Interviewer: The target is a DUF2835 domain-containing protein from Verrucomicrobiota, possibly just one domain of it.

Target sequence: MSTSAYFYLKLTTEELLEYYQGYKIFVRVRTYQGFTIKFRAEHLRQWVTPLGIDGEFEIVFDKHNQFVSLRRLRAKGV

Starting antibody Fv, numbered sequentially along each chain: VH: EVQLQQSGAELVRPGASVKLSCTASGFSLADGVIHWVKQRPEQGLEWIGRIHVELGITRYAPKFQDKATITADTSSNTAYLQLSSLTSEDTAVYYCTRPLIDSGDYKEYWGQGTTLTVSS VL: DIQMTQTTSSLSASLGDRVTISCRASQDIDDELNWYQQKPDGTVKLLIYYASYLESGVPSRFSGSGSGTDYSLTISNLEQEDIATYFCQQFYKSPVTFGGGTKLEIK

In silico complex, binder last:
Amino acid sequence: MSTSAYFYLKLTTEELLEYYQGYKIFVRVRTYQGFTIKFRAEHLRQWVTPLGIDGEFEIVFDKHNQFVSLRRLRAKGV
Amino acid sequence: EVQLQQSGAELVRPGASVKLSCTASGFSLADGVIHWVKQRPEQGLEWIGRIHVELGITRYAPKFQDKATITADTSSNTAYLQLSSLTSEDTAVYYCTRPLIDSGDYKEYWGQGTTLTVSS
Amino acid sequence: DIQMTQTTSSLSASLGDRVTISCRASQDIDDELNWYQQKPDGTVKLLIYYASYLESGVPSRFSGSGSGTDYSLTISNLEQEDIATYFCQQFYKSPVTFGGGTKLEIK
Repeated sequence: MSTSAYFYLKLTTEELLEYYQGYKIFVRVRTYQGFTIKFRAEHLRQWVTPLGIDGEFEIVFDKHNQFVSLRRLRAKGV
Repeated sequence: EVQLQQSGAELVRPGASVKLSCTASGFSLADGVIHWVKQRPEQGLEWIGRIHVELGITRYAPKFQDKATITADTSSNTAYLQLSSLTSEDTAVYYCTRPLIDSGDYKEYWGQGTTLTVSS
Repeated sequence: DIQMTQTTSSLSASLGDRVTISCRASQDIDDELNWYQQKPDGTVKLLIYYASYLESGVPSRFSGSGSGTDYSLTISNLEQEDIATYFCQQFYKSPVTFGGGTKLEIK
């Protein structure tokens, strides 16, 4: 059975460089459900802007805790 | 094949400057980060700093802030380490390295090292 | 700066042995630690990333473990090609720092 979790993530461009093109390959977030997850930063690539990342996300894992999907929830504001 | 090729050994005098190079083949530096690492025989490995090549954004260890300048040239696919005001403490082997995600896997490539000797 | 300590600087073992190399951080580094092998010719290779993940192409006799401040590299069934110096590295906090290295020799 897959599991869904939700989180808010804000990273500046320089912070993203630590996750994409430096030593750090996992993003660690606390979910709205109250637990901490780690997932590969490569899954954020399509959401990167010149100002970094700022948004809410849904992440889905399968029954083996393998990544299934990441999608951005509706962004508010400009 | 992916590799980082570093410039040849250097023998320089105290007080001079030197510029070491690290050329990538099999991939573009423009999308990546290059780190520089110093190794002295009795001191192990020391991280000097890194550059994000396309953006030109650098970070240095505090010890090297006034010693090292890291640059890159995307047209030649080459990163550089410049060391100034050389002393005998700068005698070391210098490595460039490139961490990246390749086909979903984490990889880290290392150059072969460049020996710098600072001698009067 | 986060100090990385490898208390054993040199280690001798026999072929087929199991050896464990220790690395201690001066503070919790949240598993953000790599292990490297440097052969006598100077060639450096990543073995283990994030404390316990085996790099592709590295033999399964290598493994990493630990958490918090205490980490270990284990080599089971030691082979001749494992003659090298082994370094840990933290990347939790800038500047990136390395342990002093553990030189492994086959007796």

Designer: All structures and outcomes here are computed rather than measured, with each effect judged by comparing the scores of predicted interfaces.

Interviewer: The first candidate has light-chain Y92R. What does Tyr92 do, and how does the replacement fare?

Designer: Its backbone hydrogen-bonds to the target's Lys24. The candidate is about as likely to bind as the starting design, by the model. Arginine keeps the bond, which needs no particular side chain. The parent sequence stays unchanged.

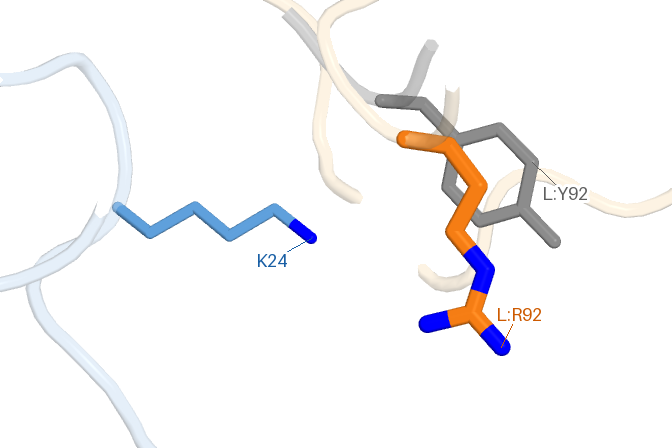
Light-chain Y92R beside target Lys24, with the old side chain gray, the new one orange and target residues blue. These views use one predicted model apiece and draw its polar contacts as dashes; the description keeps to bonds found in a majority of the models.

Interviewer: What about heavy-chain R50P and R59Y with light-chain Y53F?

Designer: Both arginines form salt bridges with the target's Glu14 and Glu18, while Tyr53 grazes its Phe26. This candidate is inferior by the score and is dropped. The model cannot place it reliably. Removing two positive charges opposite the glutamates is a plausible cause, though no replacement is isolated.

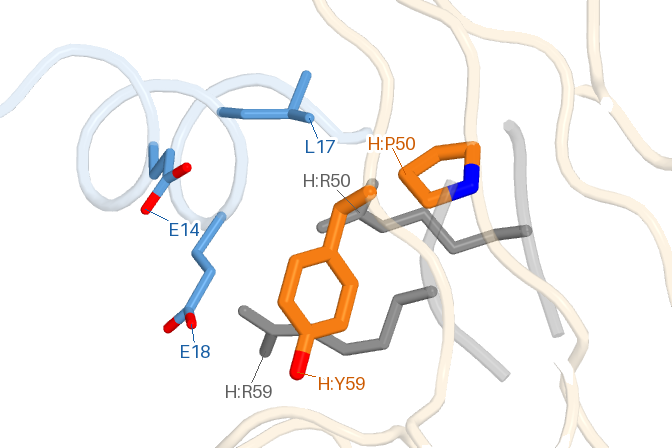
Heavy-chain R50P and R59Y with target Glu14, Leu17 and Glu18.

Interviewer: And heavy-chain Y106W?

Designer: Tyr106, in CDR-H3, rests against the target's Ile25. Tryptophan makes the antibody far less likely to bind, by the model, so tyrosine stays. No dependable arrangement emerges. Perhaps the larger double ring cannot fit the space.

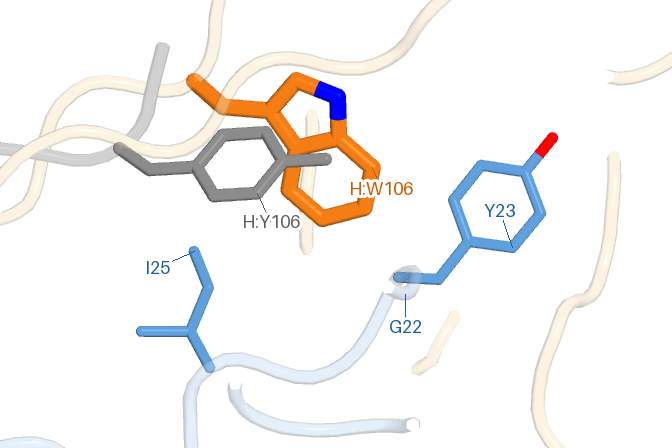
Heavy-chain Y106W with target Gly22, Tyr23 and Ile25.

Interviewer: Suppose heavy-chain R59H comes with light-chain E32Q and Y49L.

Designer: Arg59 pairs with the target's Glu14 and Glu18, Glu32 forms a salt bridge with its Lys24, and framework Tyr49 contacts its Ile25. By the score, the combination is far inferior and is discarded. Its placement is uncertain. Glutamine is neutral and histidine mostly so, which suggests lost charge pairing, but the leucine could also matter.

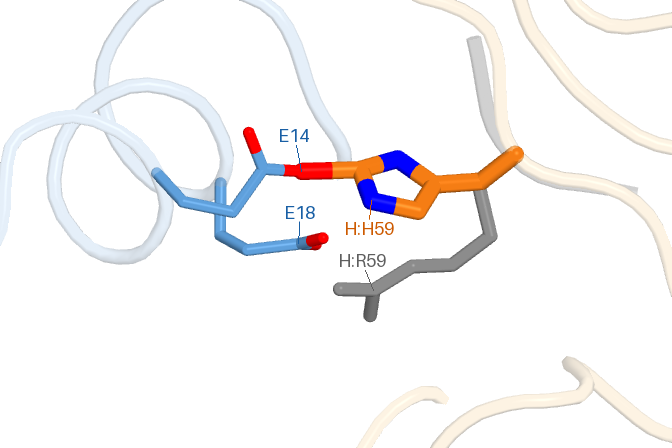
Heavy-chain R59H with target Glu14 and Glu18.

Interviewer: How does light-chain D30Y do?

Designer: Asp30, in CDR-L1, makes a salt bridge with the target's Arg28. The candidate is more likely to bind, by the model, and becomes the parent sequence. Tyr30 now lies against Arg28. An aromatic ring can cover arginine's flat, charged end, which may be worth more here than a salt bridge competing with water.

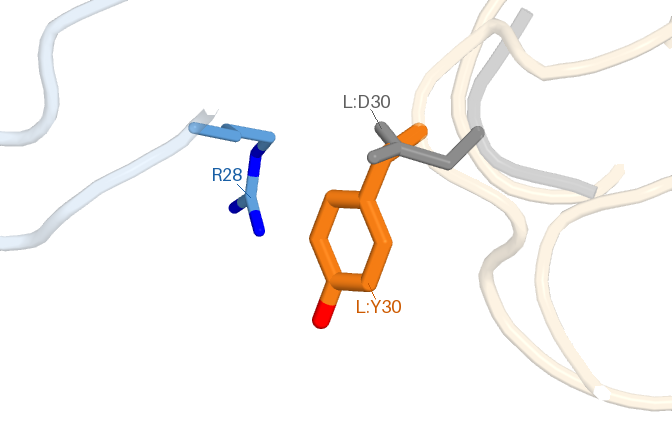
Light-chain D30Y with target Arg28.

Interviewer: What happens with heavy-chain E108V?

Designer: Glu108 only brushes the target's Tyr23. The score is about level with the parent sequence, which is retained. Valine sits against Tyr23, and heavy-chain Tyr106 gains a hydrogen bond to that residue's backbone, but light-chain Tyr49 loses contact with target Ile25. The gains and loss may cancel.

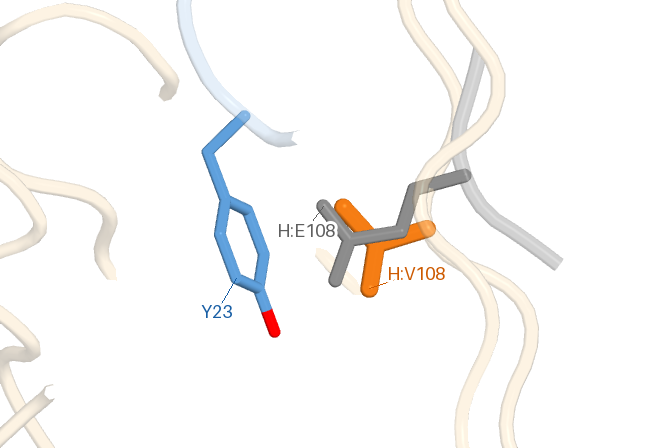
Heavy-chain E108V with target Tyr23.

Interviewer: Take heavy-chain I57L and T97I together with light-chain Y50F.

Designer: Ile57 contacts the target's Glu14, and Thr97 skims its Tyr23. Tyr50 lies along target Lys24, Ile25 and Phe26, hydrogen-bonding to the backbone of the latter two. The model finds this candidate far less likely to bind, and it is set aside. There is no trustworthy structure to inspect. Phenylalanine lacks tyrosine's hydroxyl, but this candidate alone cannot apportion the loss.

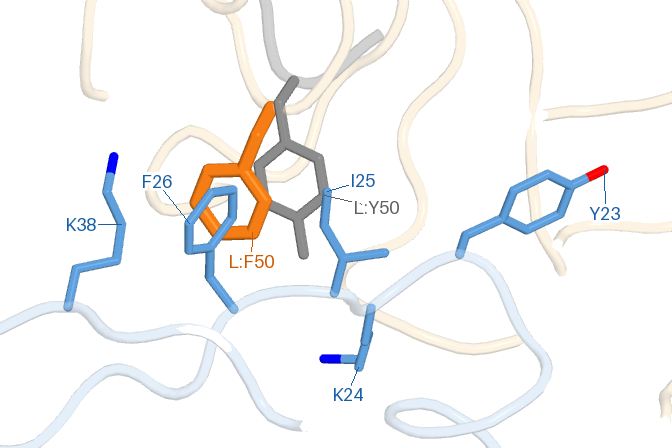
Light-chain Y50F with target Tyr23, Lys24, Ile25, Phe26 and Lys38.

Interviewer: What of heavy-chain D31F?

Designer: The backbone of Asp31, in CDR-H1, hydrogen-bonds to the target's Gln21. Phenylalanine is neither superior nor inferior by the score and is not adopted. The bond disappears and the ring hardly reaches Gln21, so that bond seems dispensable.

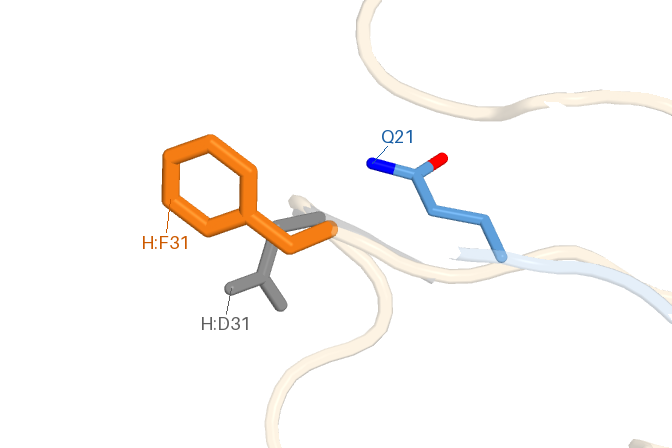
Heavy-chain D31F with target Gln21.

Interviewer: And light-chain Y53I?

Designer: In the current parent sequence, Tyr53 leans on the target's Phe26. The modelled likelihood of binding is essentially unchanged, and tyrosine stays. Isoleucine makes only a glancing contact, suggesting that this meeting of rings contributes little.

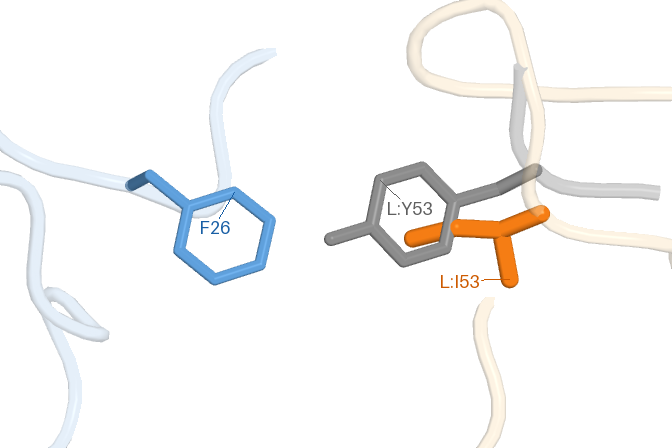
Light-chain Y53I with target Phe26.

Interviewer: What does light-chain Y50F do by itself?

Designer: Tyr50, in CDR-L2, has those contacts with target Lys24, Ile25 and Phe26, including the two backbone hydrogen bonds. The candidate is far inferior by the score and is not kept. The model no longer settles on a complex. Since only the hydroxyl is removed, its hydrogen bonding probably anchors this stretch of the target. This replacement could also account for the earlier triple's result.

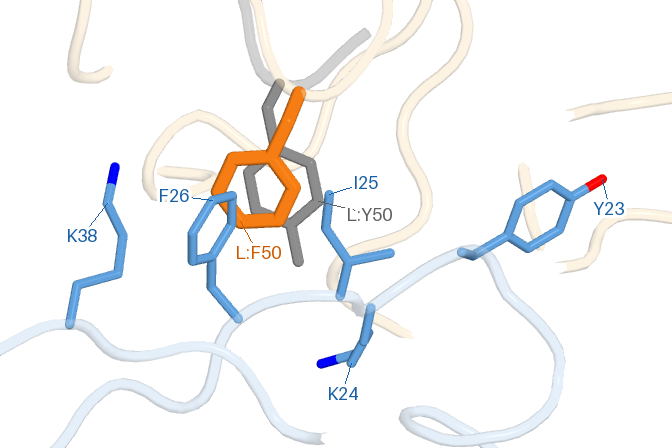
Light-chain Y50F with target Tyr23, Lys24, Ile25, Phe26 and Lys38.

Interviewer: How about heavy-chain L55Y?

Designer: Leu55, in CDR-H2, scarcely reaches Leu17 on the target's helix. With tyrosine the candidate is superior by the score, and it takes over as the parent sequence. The ring makes full contact with Leu17, probably because its greater reach lets it cover nonpolar surface that leucine leaves open.

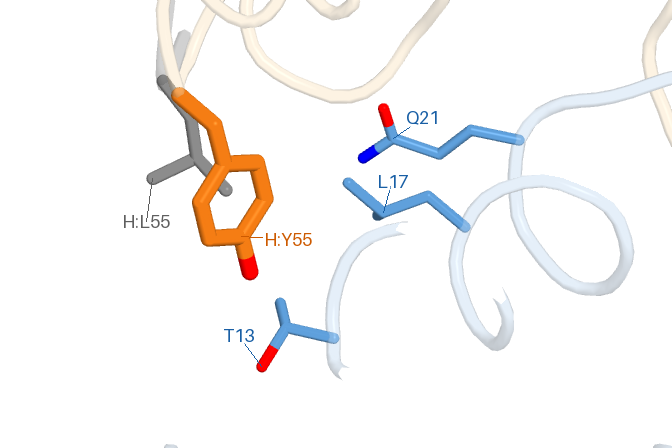
Heavy-chain L55Y with target Thr13, Leu17 and Gln21.

Interviewer: Consider heavy-chain V33T and R50Y with light-chain Y50F.

Designer: Val33 touches the target's Gln21, Arg50 pairs with its Glu14 and Glu18, and light-chain Tyr50 bonds to its backbone at Ile25 and Phe26. Binding is far less likely, by the model, so the parent sequence stands. The docking is unresolved. Y50F alone already causes a drop this large, so we learn little about the heavy-chain replacements.

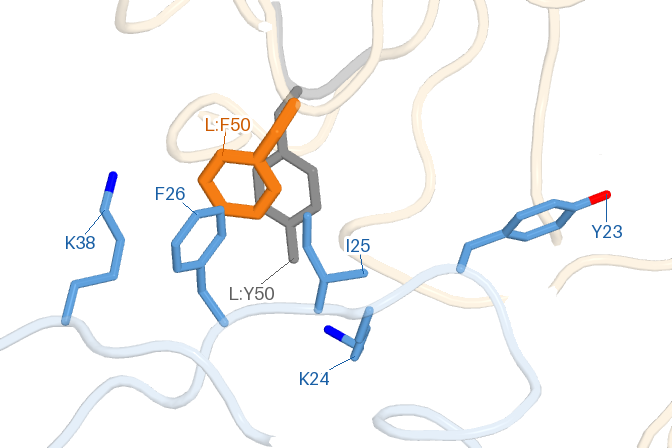
Light-chain Y50F with target Tyr23, Lys24, Ile25, Phe26 and Lys38.

Interviewer: What about light-chain Y92F?

Designer: Tyr92, in CDR-L3, still offers its backbone to the target's Lys24. The score hardly moves, and the replacement is left out. The hydrogen bond survives, although light-chain Tyr53 loses its contact with target Phe26. As with arginine here, the backbone appears to do the work.

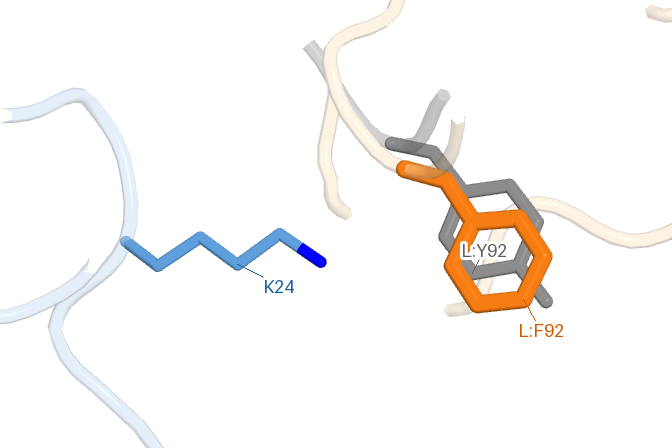
Light-chain Y92F with target Lys24.

Interviewer: How do heavy-chain D31L, H52L and E108K fare together?

Designer: Asp31 and His52 both hydrogen-bond to the target's Gln21. His52 also rests against that residue and target Leu17, while Glu108 just reaches target Tyr23. The score marks this candidate as far inferior, and it is dropped.

Both bonds to Gln21 vanish. Leu31 only grazes Gln21, Leu52 keeps just Leu17, Lys108 remains marginal, and heavy-chain Tyr106 loses contact with Tyr23. Because D31F gives up the first bond without harm, I suspect H52L, though the lysine or the combination could be responsible.

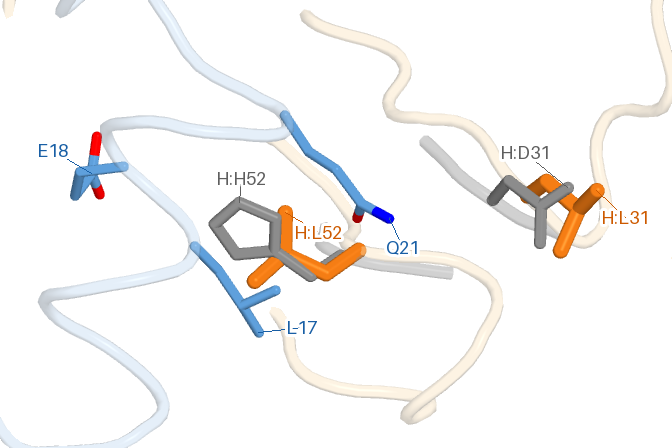
Heavy-chain H52L and D31L with target Leu17, Glu18 and Gln21.

Interviewer: And light-chain V96I?

Designer: Val96 nestles against the target's Tyr23. By the model, the candidate is no more or less likely to bind, so valine remains. Isoleucine keeps the contact, and its extra carbon apparently fits without adding anything.

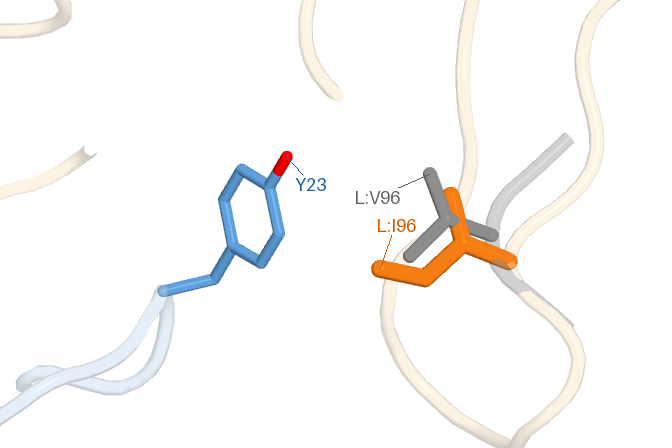
Light-chain V96I with target Tyr23.

Interviewer: What comes of heavy-chain D31S, H52Y and E108V?

Designer: Again, Asp31 bonds to the target's Gln21, His52 engages its Leu17 and Gln21, and Glu108 brushes its Tyr23. This candidate is more likely to bind, by the model, and all three replacements enter the parent sequence.

Ser31 keeps the backbone bond. Tyr52 contacts Leu17 and Gln21 and hydrogen-bonds to the backbone of target Glu18, while Val108 meets Tyr23. Elsewhere, heavy-chain Arg50 settles against target Glu14, and heavy-chain Tyr106 bonds to the backbone of Tyr23. Heavy-chain Val33 loses contact with Gln21, and light-chain Tyr53 and Val96 with Phe26 and Tyr23, respectively.

E108V alone makes no difference in an earlier parent sequence. Tyr52, offering both a ring and a polar group, is a plausible contributor, but nothing isolates it.

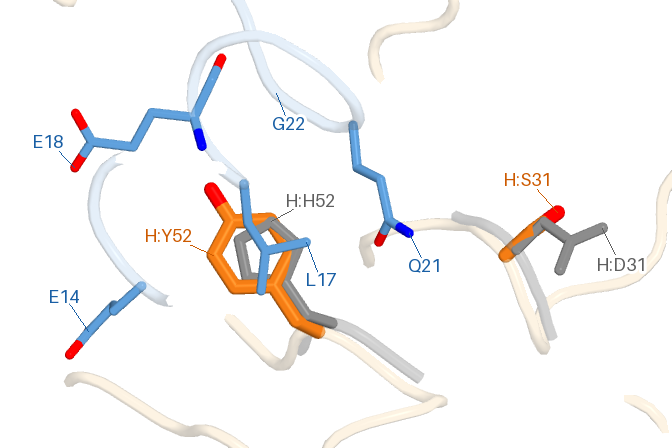
Heavy-chain H52Y and D31S with target Glu14, Leu17, Glu18, Gln21 and Gly22.

Interviewer: Which design is best overall?

Designer: That one, carrying light-chain D30Y and heavy-chain D31S, H52Y, L55Y and E108V. It is far superior to the starting design by the score, and its interface is confidently predicted.

Final sequence: VH: EVQLQQSGAELVRPGASVKLSCTASGFSLASGVIHWVKQRPEQGLEWIGRIYVEYGITRYAPKFQDKATITADTSSNTAYLQLSSLTSEDTAVYYCTRPLIDSGDYKVYWGQGTTLTVSS VL: DIQMTQTTSSLSASLGDRVTISCRASQDIYDELNWYQQKPDGTVKLLIYYASYLESGVPSRFSGSGSGTDYSLTISNLEQEDIATYFCQQFYKSPVTFGGGTKLEIK

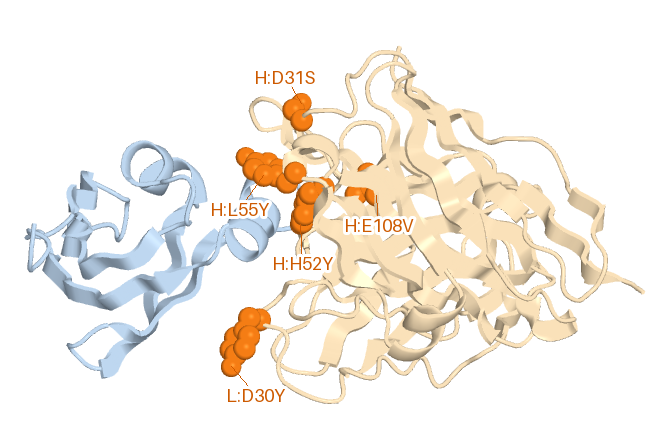
The whole final complex, with the target pale blue, the binder pale orange and side chains that differ from the start as orange spheres.

Interviewer: What does this target want from a binder?

Designer: Along the target's Tyr23 to Phe26, the predictions favor tyrosines that both make contact and hydrogen-bond to the backbone, at light-chain position 50 and heavy-chain position 106. Heavy-chain His35, Pro99 and Val108 and light-chain Gln89 and Phe91 also surround Tyr23, and light-chain Tyr30 is preferred over aspartate against target Arg28.

On the target's helix, they favor aromatic cover for Leu17, from heavy-chain Tyr55 and possibly Tyr52. They also favor keeping opposite charges, with heavy-chain Arg50 and Arg59 at target Glu14 and light-chain Glu32 at target Lys24, although those positions change only in combinations.

Light-chain positions 53, 92 and 96 and heavy-chain position 31 tolerate the single replacements tried. The predictions argue against removing the hydroxyl of light-chain Tyr50, enlarging heavy-chain Tyr106 to tryptophan and, less certainly, stripping the paired charges or putting leucine at heavy-chain position 52.